# Shaping a minibinder against a bacterial DUF5678 protein

The target is a bacterial DUF5678 domain-containing protein, or possibly one domain of it: MEEISKEKLSLKEFEKKPDGSWVCVQNADLMTKSGKVIRVLPGTVFRKGCPLWGCEVAEALDEVSAVQ

The starting design is a helical minibinder of 90 residues: SKELKRQIQALKKHMEKEKKRLARLARKKGLKKLEKEVRQHFAAHVSKVKIIDQVVNEDPDDPDVKENLEKLGKNFDRIFGKLEKEILSN

A model of the two together, with the target as the first chain:
Amino acid sequence: MEEISKEKLSLKEFEKKPDGSWVCVQNADLMTKSGKVIRVLPGTVFRKGCPLWGCEVAEALDEVSAVQ
Amino acid sequence: SKELKRQIQALKKHMEKEKKRLARLARKKGLKKLEKEVRQHFAAHVSKVKIIDQVVNEDPDDPDVKENLEKLGKNFDRIFGKLEKEILSN
Repeated sequence: MEEISKEKLSLKEFEKKPDGSWVCVQNADLMTKSGKVIRVLPGTVFRKGCPLWGCEVAEALDEVSAVQ
Repeated sequence: SKELKRQIQALKKHMEKEKKRLARLARKKGLKKLEKEVRQHFAAHVSKVKIIDQVVNEDPDDPDVKENLEKLGKNFDRIFGKLEKEILSN
């Protein structure tokens, strides 16, 4: 039920792979809507159905990338 | 905390064991796409164990760590249970 604050989500630290996953390529901070900051390291893999701290990060990244 | 560190290592060992088991089973049955799915879901989950481990190092009293470690383990078991069912049904 935790959600990523999409308005603070930057795409520059992430790379979309052909299989639909996202991989962190630079140190990044993710902020949840509750205000928690989660540090993400290069090499971290995000797939749909594999949340981090209860957050569907891959879905958030897909949504942000689709608006741009 | 040392108890959280033990739980993190136990989960990592469990994930490695299940990945090896299901990847070998899928390969033995010639199911290359399912073998790839096993390895990719393992990578997604184990990379998140590393993040939780780092949070424990930096903030041992973080109130959410135990709950999120448990959620990660339950999510892993759910996905790998589905993968096992798919492998066995082929």

All structures and effects on binding described here are computed, not measured.

The binder lays its second helix across the target's strands and loops. At one end of the site are the target's charged Asp19 and Arg47. The middle offers nonpolar Val45, Phe46, Cys50 and Leu52, and the other end has Trp53 and Lys36. The binder's third helix and the loop leading into it add further contacts.

Each variant is made from, and compared with, the best design so far, called the working design.

## 1. D62V and N75T

The binder's Asp62, in the loop, forms a salt bridge with target Lys36, while Asn75 in helix 3 hydrogen-bonds to the backbone of target Gly49. With valine and threonine in their places, the variant comes out far behind in the prediction.

No reliable bound structure emerges. Valine cannot pair with a charge and threonine may not reach the backbone, so either change could be responsible.

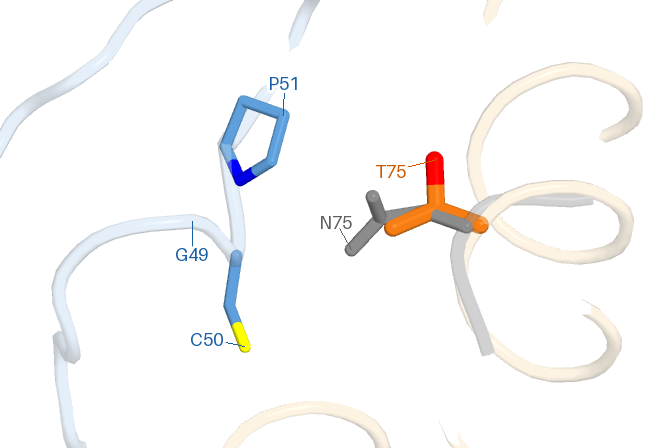
N75T near target Gly49, Cys50 and Pro51, with the old side chain gray, the new one orange and the target's residues blue. Each close-up shows one of several predicted models, with close polar atoms joined by dashes; the discussion ignores those that don't recur across predictions.

## 2. E18M, Q40E and H41E

In binder helix 2, Gln40 hydrogen-bonds to target Asp19, and both it and His41 rest against target Arg47. Glu18, in helix 1, has no lasting target contact. The three changes are computed to be unfavorable.

The binder's placement is uncertain. Although acids might suit target Arg47, Glu40 could be repelled by target Asp19.

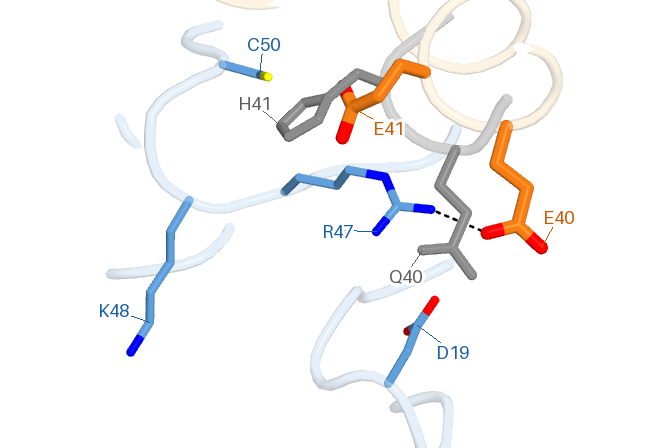
Q40E and H41E beside target Asp19, Arg47 and Cys50.

## 3. H41D and K48I

Binder His41 leans on target Arg47. Binder Lys48, two turns along, lies against target Phe46, Cys50 and Leu52 and hydrogen-bonds to the backbones of Val45 and Cys50. With aspartate and isoleucine here, the variant scores far above the starting design and becomes the working design.

Asp41 makes a salt bridge with Arg47, and Ile48 sits against Phe46 and Leu52. A matched charge and a hydrophobic side chain on a nonpolar patch plausibly outweigh the lost hydrogen bonds, though their contributions cannot be separated. Among other shifts, binder Asp59 gains a salt bridge to target Lys36, while binder Glu58 loses one to target Arg39.

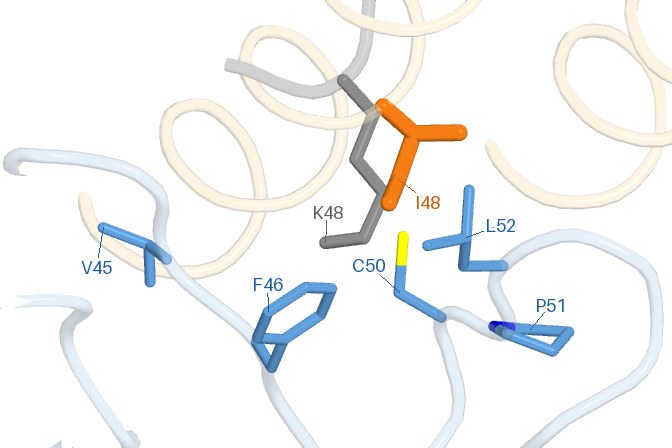
K48I among target Val45, Phe46, Cys50 and Leu52.

## 4. D62Q and E67L

Binder Asp62 pairs with target Lys36, and Glu67 in helix 3 touches target Met1. Replacing both acids puts the variant far behind in the prediction.

Its new contacts cannot be read with confidence. Glutamine is polar but uncharged, so losing the salt bridge is a reasonable suspect, though E67L may contribute.

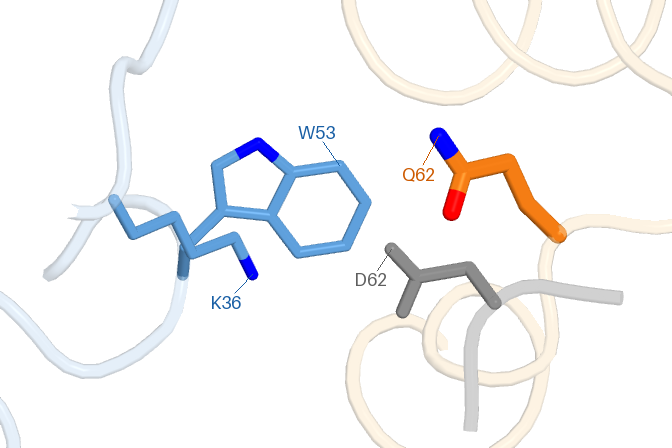
D62Q next to target Lys36 and Trp53.

## 5. Q40N, A44V and D62M

The binder's Gln40 hydrogen-bonds to target Asp19, its Ala44 nestles against target Arg47 and Cys50, and its Asp62 pairs with target Lys36. This variant scores below the working design.

The shorter Asn40 only grazes Asp19 and Arg47, and Met62 trades the salt bridge for packing against Lys36 and Trp53. Val44 adds contact with target Val45, while binder Ile48 shifts from target Phe46 and Leu52 to Cys50. The added packing apparently fails to repay the lost polar interactions.

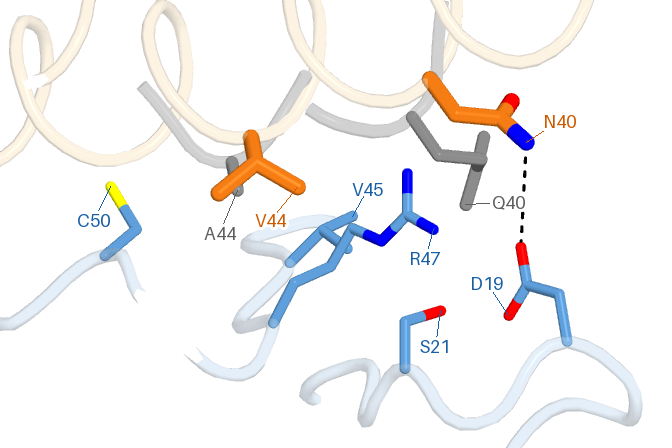
A44V and Q40N with target Asp19, Val45, Arg47 and Cys50.

## 6. Q40D and A44L

Binder Gln40, the partner of target Asp19, becomes an acid, and Ala44, against target Arg47 and Cys50, grows to leucine. The pair is computed to be strongly unfavorable.

Asp40 loses the hydrogen bond and hardly reaches Arg47. Leu44 gains target Val45 and Phe46, but binder His45 lets go of Cys50 and binder Ser47 loses its hold on Val45. The larger side chain may be propping the helix away from the target.

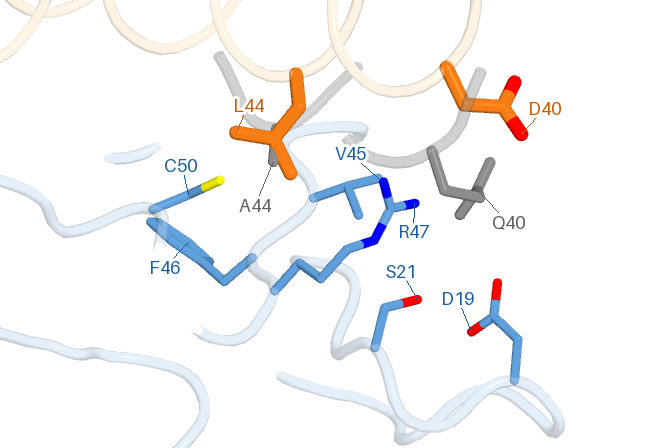
A44L and Q40D with target Asp19, Val45, Phe46, Arg47 and Cys50.

## 7. A44L, I52W and N68V

Binder Ala44 sits against target Arg47 and Cys50. Binder Ile52 and Asn68 both touch target Trp53, and Asn68 also meets target Met1. In the prediction, the three changes leave the variant far behind.

The complex has no dependable arrangement. Crowding is a plausible cause, since both Leu44 and Trp52 add bulk where the surfaces already meet.

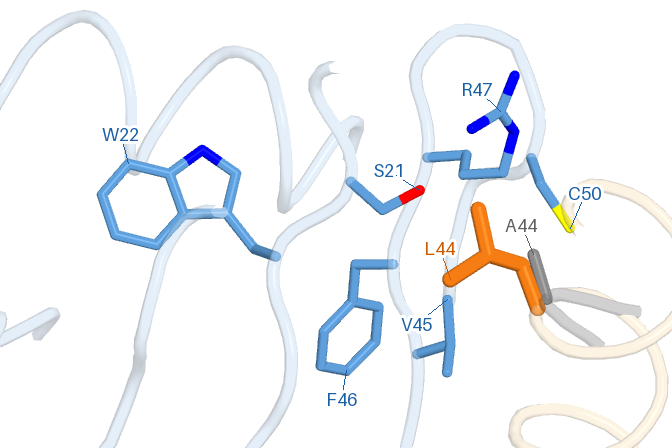
A44L laid onto the earlier design's pose, near target Val45, Phe46, Arg47 and Cys50.

## 8. Q40Y and H45E

Tyrosine replaces binder Gln40, which contacts target Asp19 and Arg47, and glutamate replaces binder His45, which rests on target Cys50. The result scores far below the working design.

Where the binder sits is unclear. A rigid ring may not reproduce glutamine's hydrogen bond, and a charge may be poorly suited to lying against Cys50.

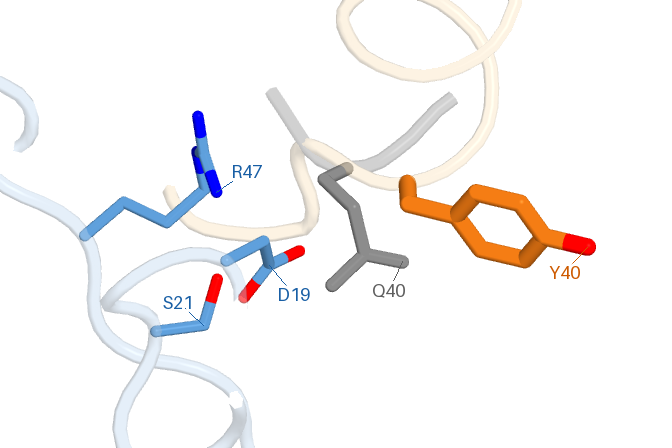
Q40Y overlaid on the earlier design's pose, with target Asp19, Ser21 and Arg47.

## 9. Q54E, D59Y and D64F

Binder Gln54 brushes target Arg39 and Leu41, and binder Asp59 pairs with target Lys36. Asp64, in helix 3, touches target Trp53 and lies near the like charge of target Glu2. Changing all three is computed to be highly unfavorable.

Glu54 finds no stable partner, Tyr59 meets Lys36 without a salt bridge, and Phe64 lies against Glu2 instead of Trp53. Losing the Trp53 contact and two acids from this end of the interface may cost more than relieving the repulsion gains.

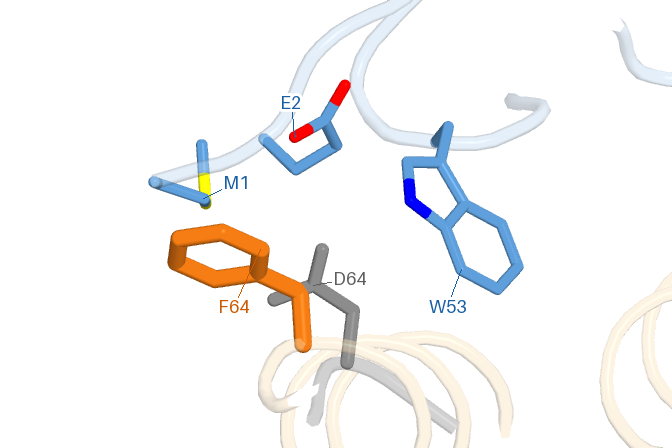
D64F beside target Met1, Glu2 and Trp53.

## 10. I52K, E67D and L72V

The binder's Ile52 lies against target Trp53, its Glu67 touches target Met1, and its Leu72 just reaches target Cys50. This combination comes out far behind in the prediction.

There is no trustworthy bound structure to inspect. Lysine brings a charge to a hydrophobic contact, a possible penalty, and shortening Leu72 could loosen the binder's own packing.

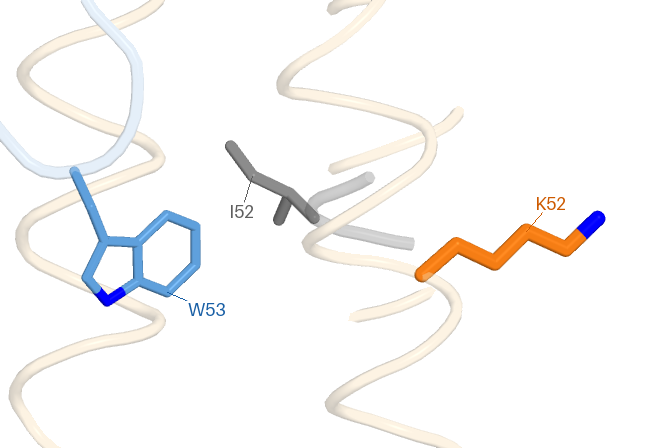
I52K placed on the earlier design's pose, next to target Trp53.

## 11. D62Q, D64T and N75D

Binder Asp62 pairs with target Lys36, binder Asp64 touches target Trp53 near Glu2, and binder Asn75 hydrogen-bonds to the backbone of target Gly49. The variant scores far below the working design.

Thr64 gains a hydrogen bond to Trp53, but Gln62 only skims Lys36 and Trp53, and Asp75 rests on target Pro51 without the backbone bond. Binder Ile48 also slips off target Phe46 and Leu52. As in variant 1, giving up the polar links at 62 and 75 is a likely cost.

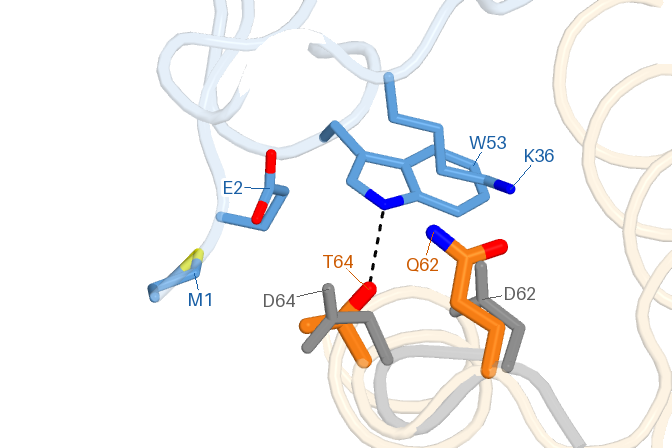
D64T and D62Q with target Glu2, Lys36 and Trp53.

## 12. A44R and I51L

Arginine replaces binder Ala44, which faces target Arg47 and Cys50, and leucine replaces binder Ile51, which meets target Leu52. Together they are computed to be very unfavorable.

The binding geometry is unresolved. A long, positive side chain in a tight space beside Arg47 seems the likelier problem, although I51L is not tested alone.

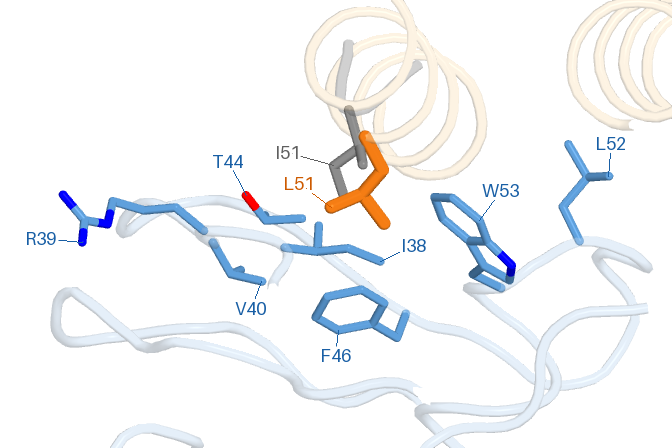
I51L among target Val40, Thr44, Phe46, Leu52 and Trp53.

## 13. Q54E and N68M

Binder Gln54 has only glancing contact with target Arg39 and Leu41, whereas binder Asn68 packs against target Met1 and Trp53. With glutamate and methionine, the prediction places the variant far behind.

No clear docking emerges, so contacts do not explain the drop. Q54E also appears in variant 9, but neither case isolates it.

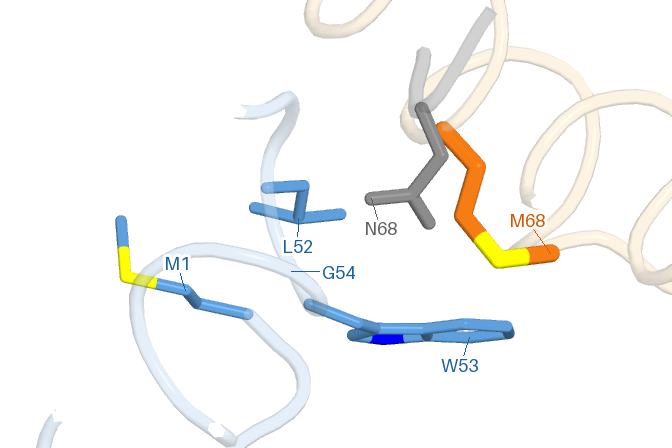
N68M near target Met1, Leu52, Trp53 and Gly54.

## 14. I48V and D59E

Binder Ile48, against target Phe46 and Leu52, loses a carbon, while binder Asp59, paired with target Lys36, gains one. The variant scores about level with the working design, and neither change is kept.

Glu59 preserves the salt bridge, and Val48 makes only light contact with target Cys50, Pro51 and Leu52. Keeping each residue's chemical character may matter more here than its exact size.

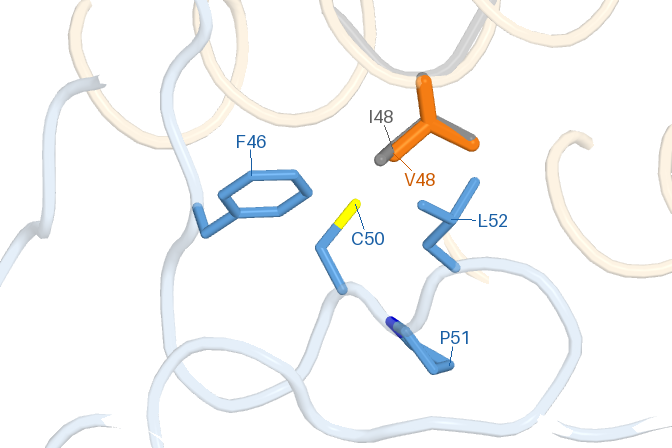
I48V with target Phe46, Cys50, Pro51 and Leu52.

## 15. D64E and E67D

Two acids in binder helix 3 swap lengths: Asp64, which touches target Trp53 near Glu2, and Glu67, which touches target Met1. The computed effect is roughly neutral, so the working design stays.

Glu64 keeps its Trp53 contact and adds a hydrogen bond to it, but remains close to Glu2. Asp67 leaves Met1, and binder Asp59 loses its bridge to target Lys36. These gains and losses may cancel.

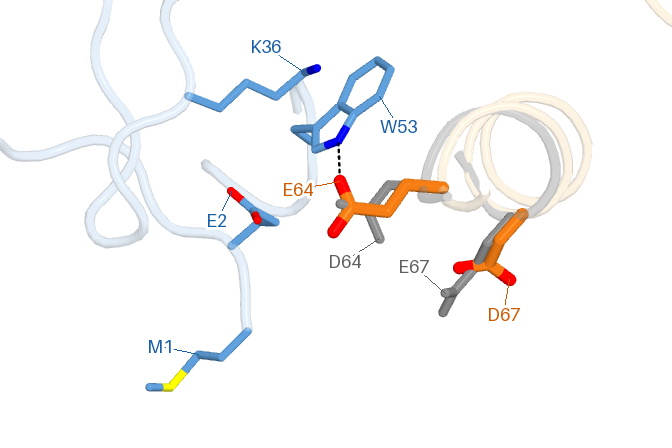
D64E and E67D beside target Met1, Glu2, Lys36 and Trp53.

## 16. Q40W, D64R and N68F

Larger residues replace binder Gln40, which hydrogen-bonds to target Asp19, and binder Asp64 and Asn68, which both touch target Trp53. The variant comes out far behind in the prediction.

It cannot be placed reliably on the target. The rings may crowd both ends of the site, and Arg64, though complementary to target Glu2, could be repelled by target Lys36.

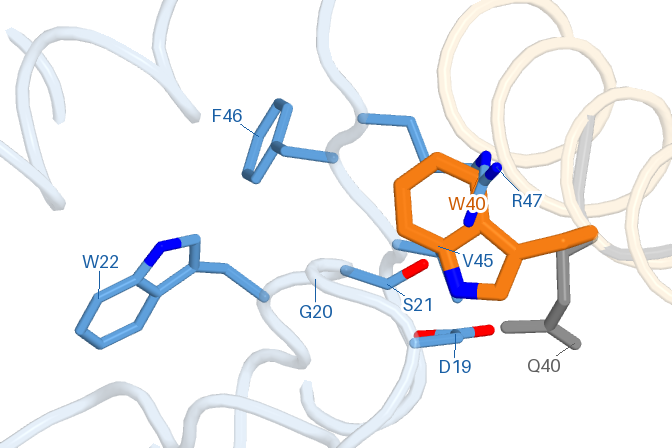
Q40W laid onto the earlier design's pose, near target Asp19, Trp22, Val45 and Arg47.

## 17. D41L, D59S and K71A

Binder Asp41 and Asp59 form salt bridges with target Arg47 and Lys36 respectively, and Lys71 in helix 3 touches target Met1. Removing the three charges is computed to be strongly unfavorable.

Leu41 still lies against Arg47 but cannot match its charge, while Ser59 and Ala71 make no lasting target contact. Binder Glu58 regains its bridge to target Arg39. Since variant 15 loses the Asp59 bridge with little net effect, D41L is the leading suspect.

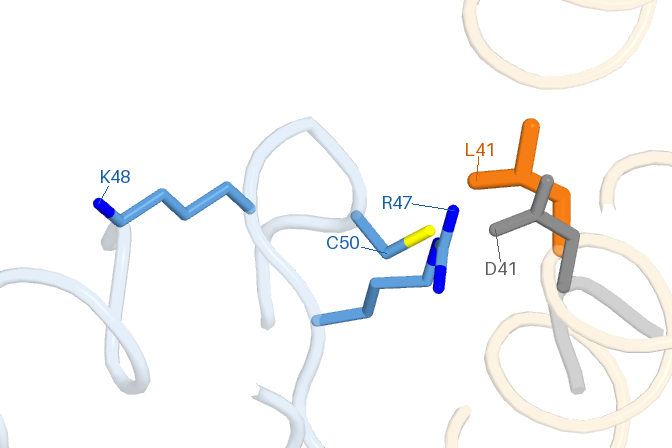
D41L next to target Arg47, Lys48 and Cys50.

## 18. E67L and I79V

In binder helix 3, Glu67 touches target Met1 and Ile79 grazes target Gly49. With leucine and valine, the variant scores below the working design.

Leu67 loses Met1, and Val79 still only grazes Gly49. The contacts explain little, since variant 15 loses the same Met1 contact and holds level.

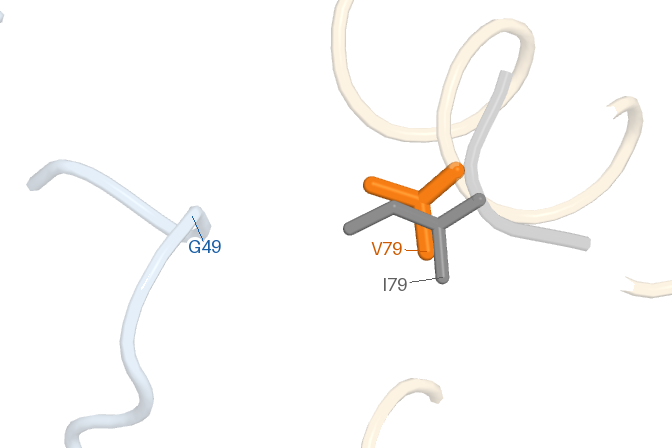
I79V near target Gly49.

## 19. E18M, V46E and V56Y

Glu18 lies in binder helix 1, and Val46 and Val56 in helix 2. None is in steady contact with the target. The variant comes out ahead in the prediction, and all three changes enter the working design.

The new residues do not engage the target either. Binder Asp64 is no longer close to target Glu2, and binder Asp59 loses its bridge to target Lys36. The contacts give no clear explanation; an indirect effect on the binder's helices is possible, and no single change can take the credit.

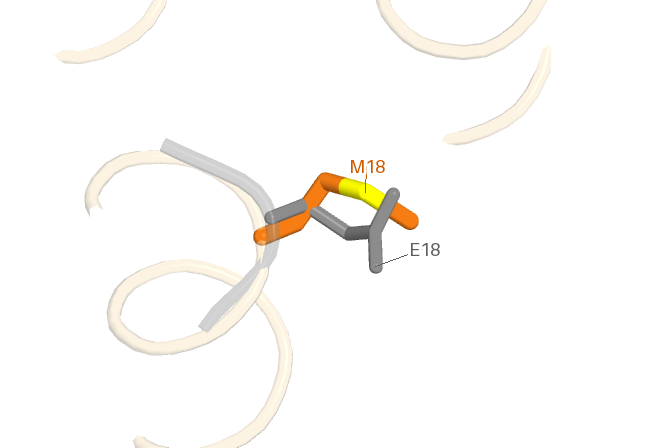
E18M, with no target residue close enough to be drawn.

## What this target wants from a binder

The best design is variant 19, which carries E18M, H41D, V46E, K48I and V56Y. It scores far above the start and has a confidently predicted interface.

Its sequence is: SKELKRQIQALKKHMEKMKKRLARLARKKGLKKLEKEVRQDFAAHESIVKIIDQVYNEDPDDPDVKENLEKLGKNFDRIFGKLEKEILSN

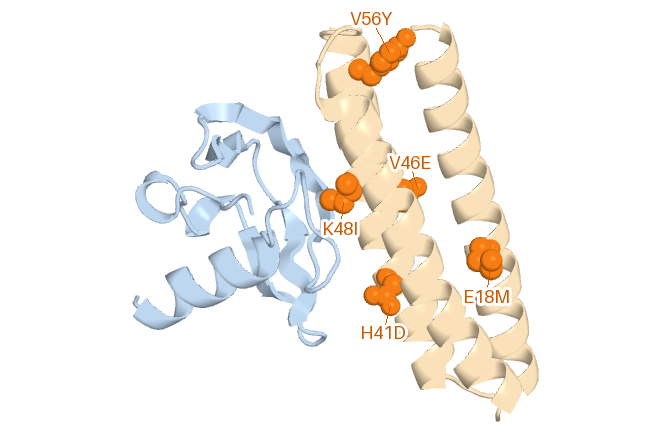
The final complex, with the target pale blue, the binder pale orange and the side chains that differ from the start as orange spheres.

The predictions favor a helix with a nonpolar center and polar anchors at either end. Because every variant combines changes, the lessons for single positions are inferences.

At the center, they favor a small residue at binder position 44 and aliphatic side chains at 48 and 51, over the target's Phe46 and Leu52 patch. Valine appears tolerated at 48. Binder His45 rests on target Cys50, while binder Ile52, Val55, Asp64 and Asn68 surround target Trp53, with glutamate apparently acceptable at 64.

For anchors, they favor aspartates at binder positions 41 and 62, facing target Arg47 and Lys36, and glutamine at 40, reaching target Asp19. Neutral polar side chains suit the exposed target backbone: in the final model, binder Ser47, Gln54 and Asn75 hydrogen-bond to it at Val45, Arg39 and Gly49 respectively.

The predictions disfavor variants that enlarge the binder's Ala44, replace its Gln40 or Asn75, remove the charge at 41 or 62, put a charge or a large ring at 52, or make 68 hydrophobic. Extra bulk at the interface does not appear to make up for a lost salt bridge or hydrogen bond.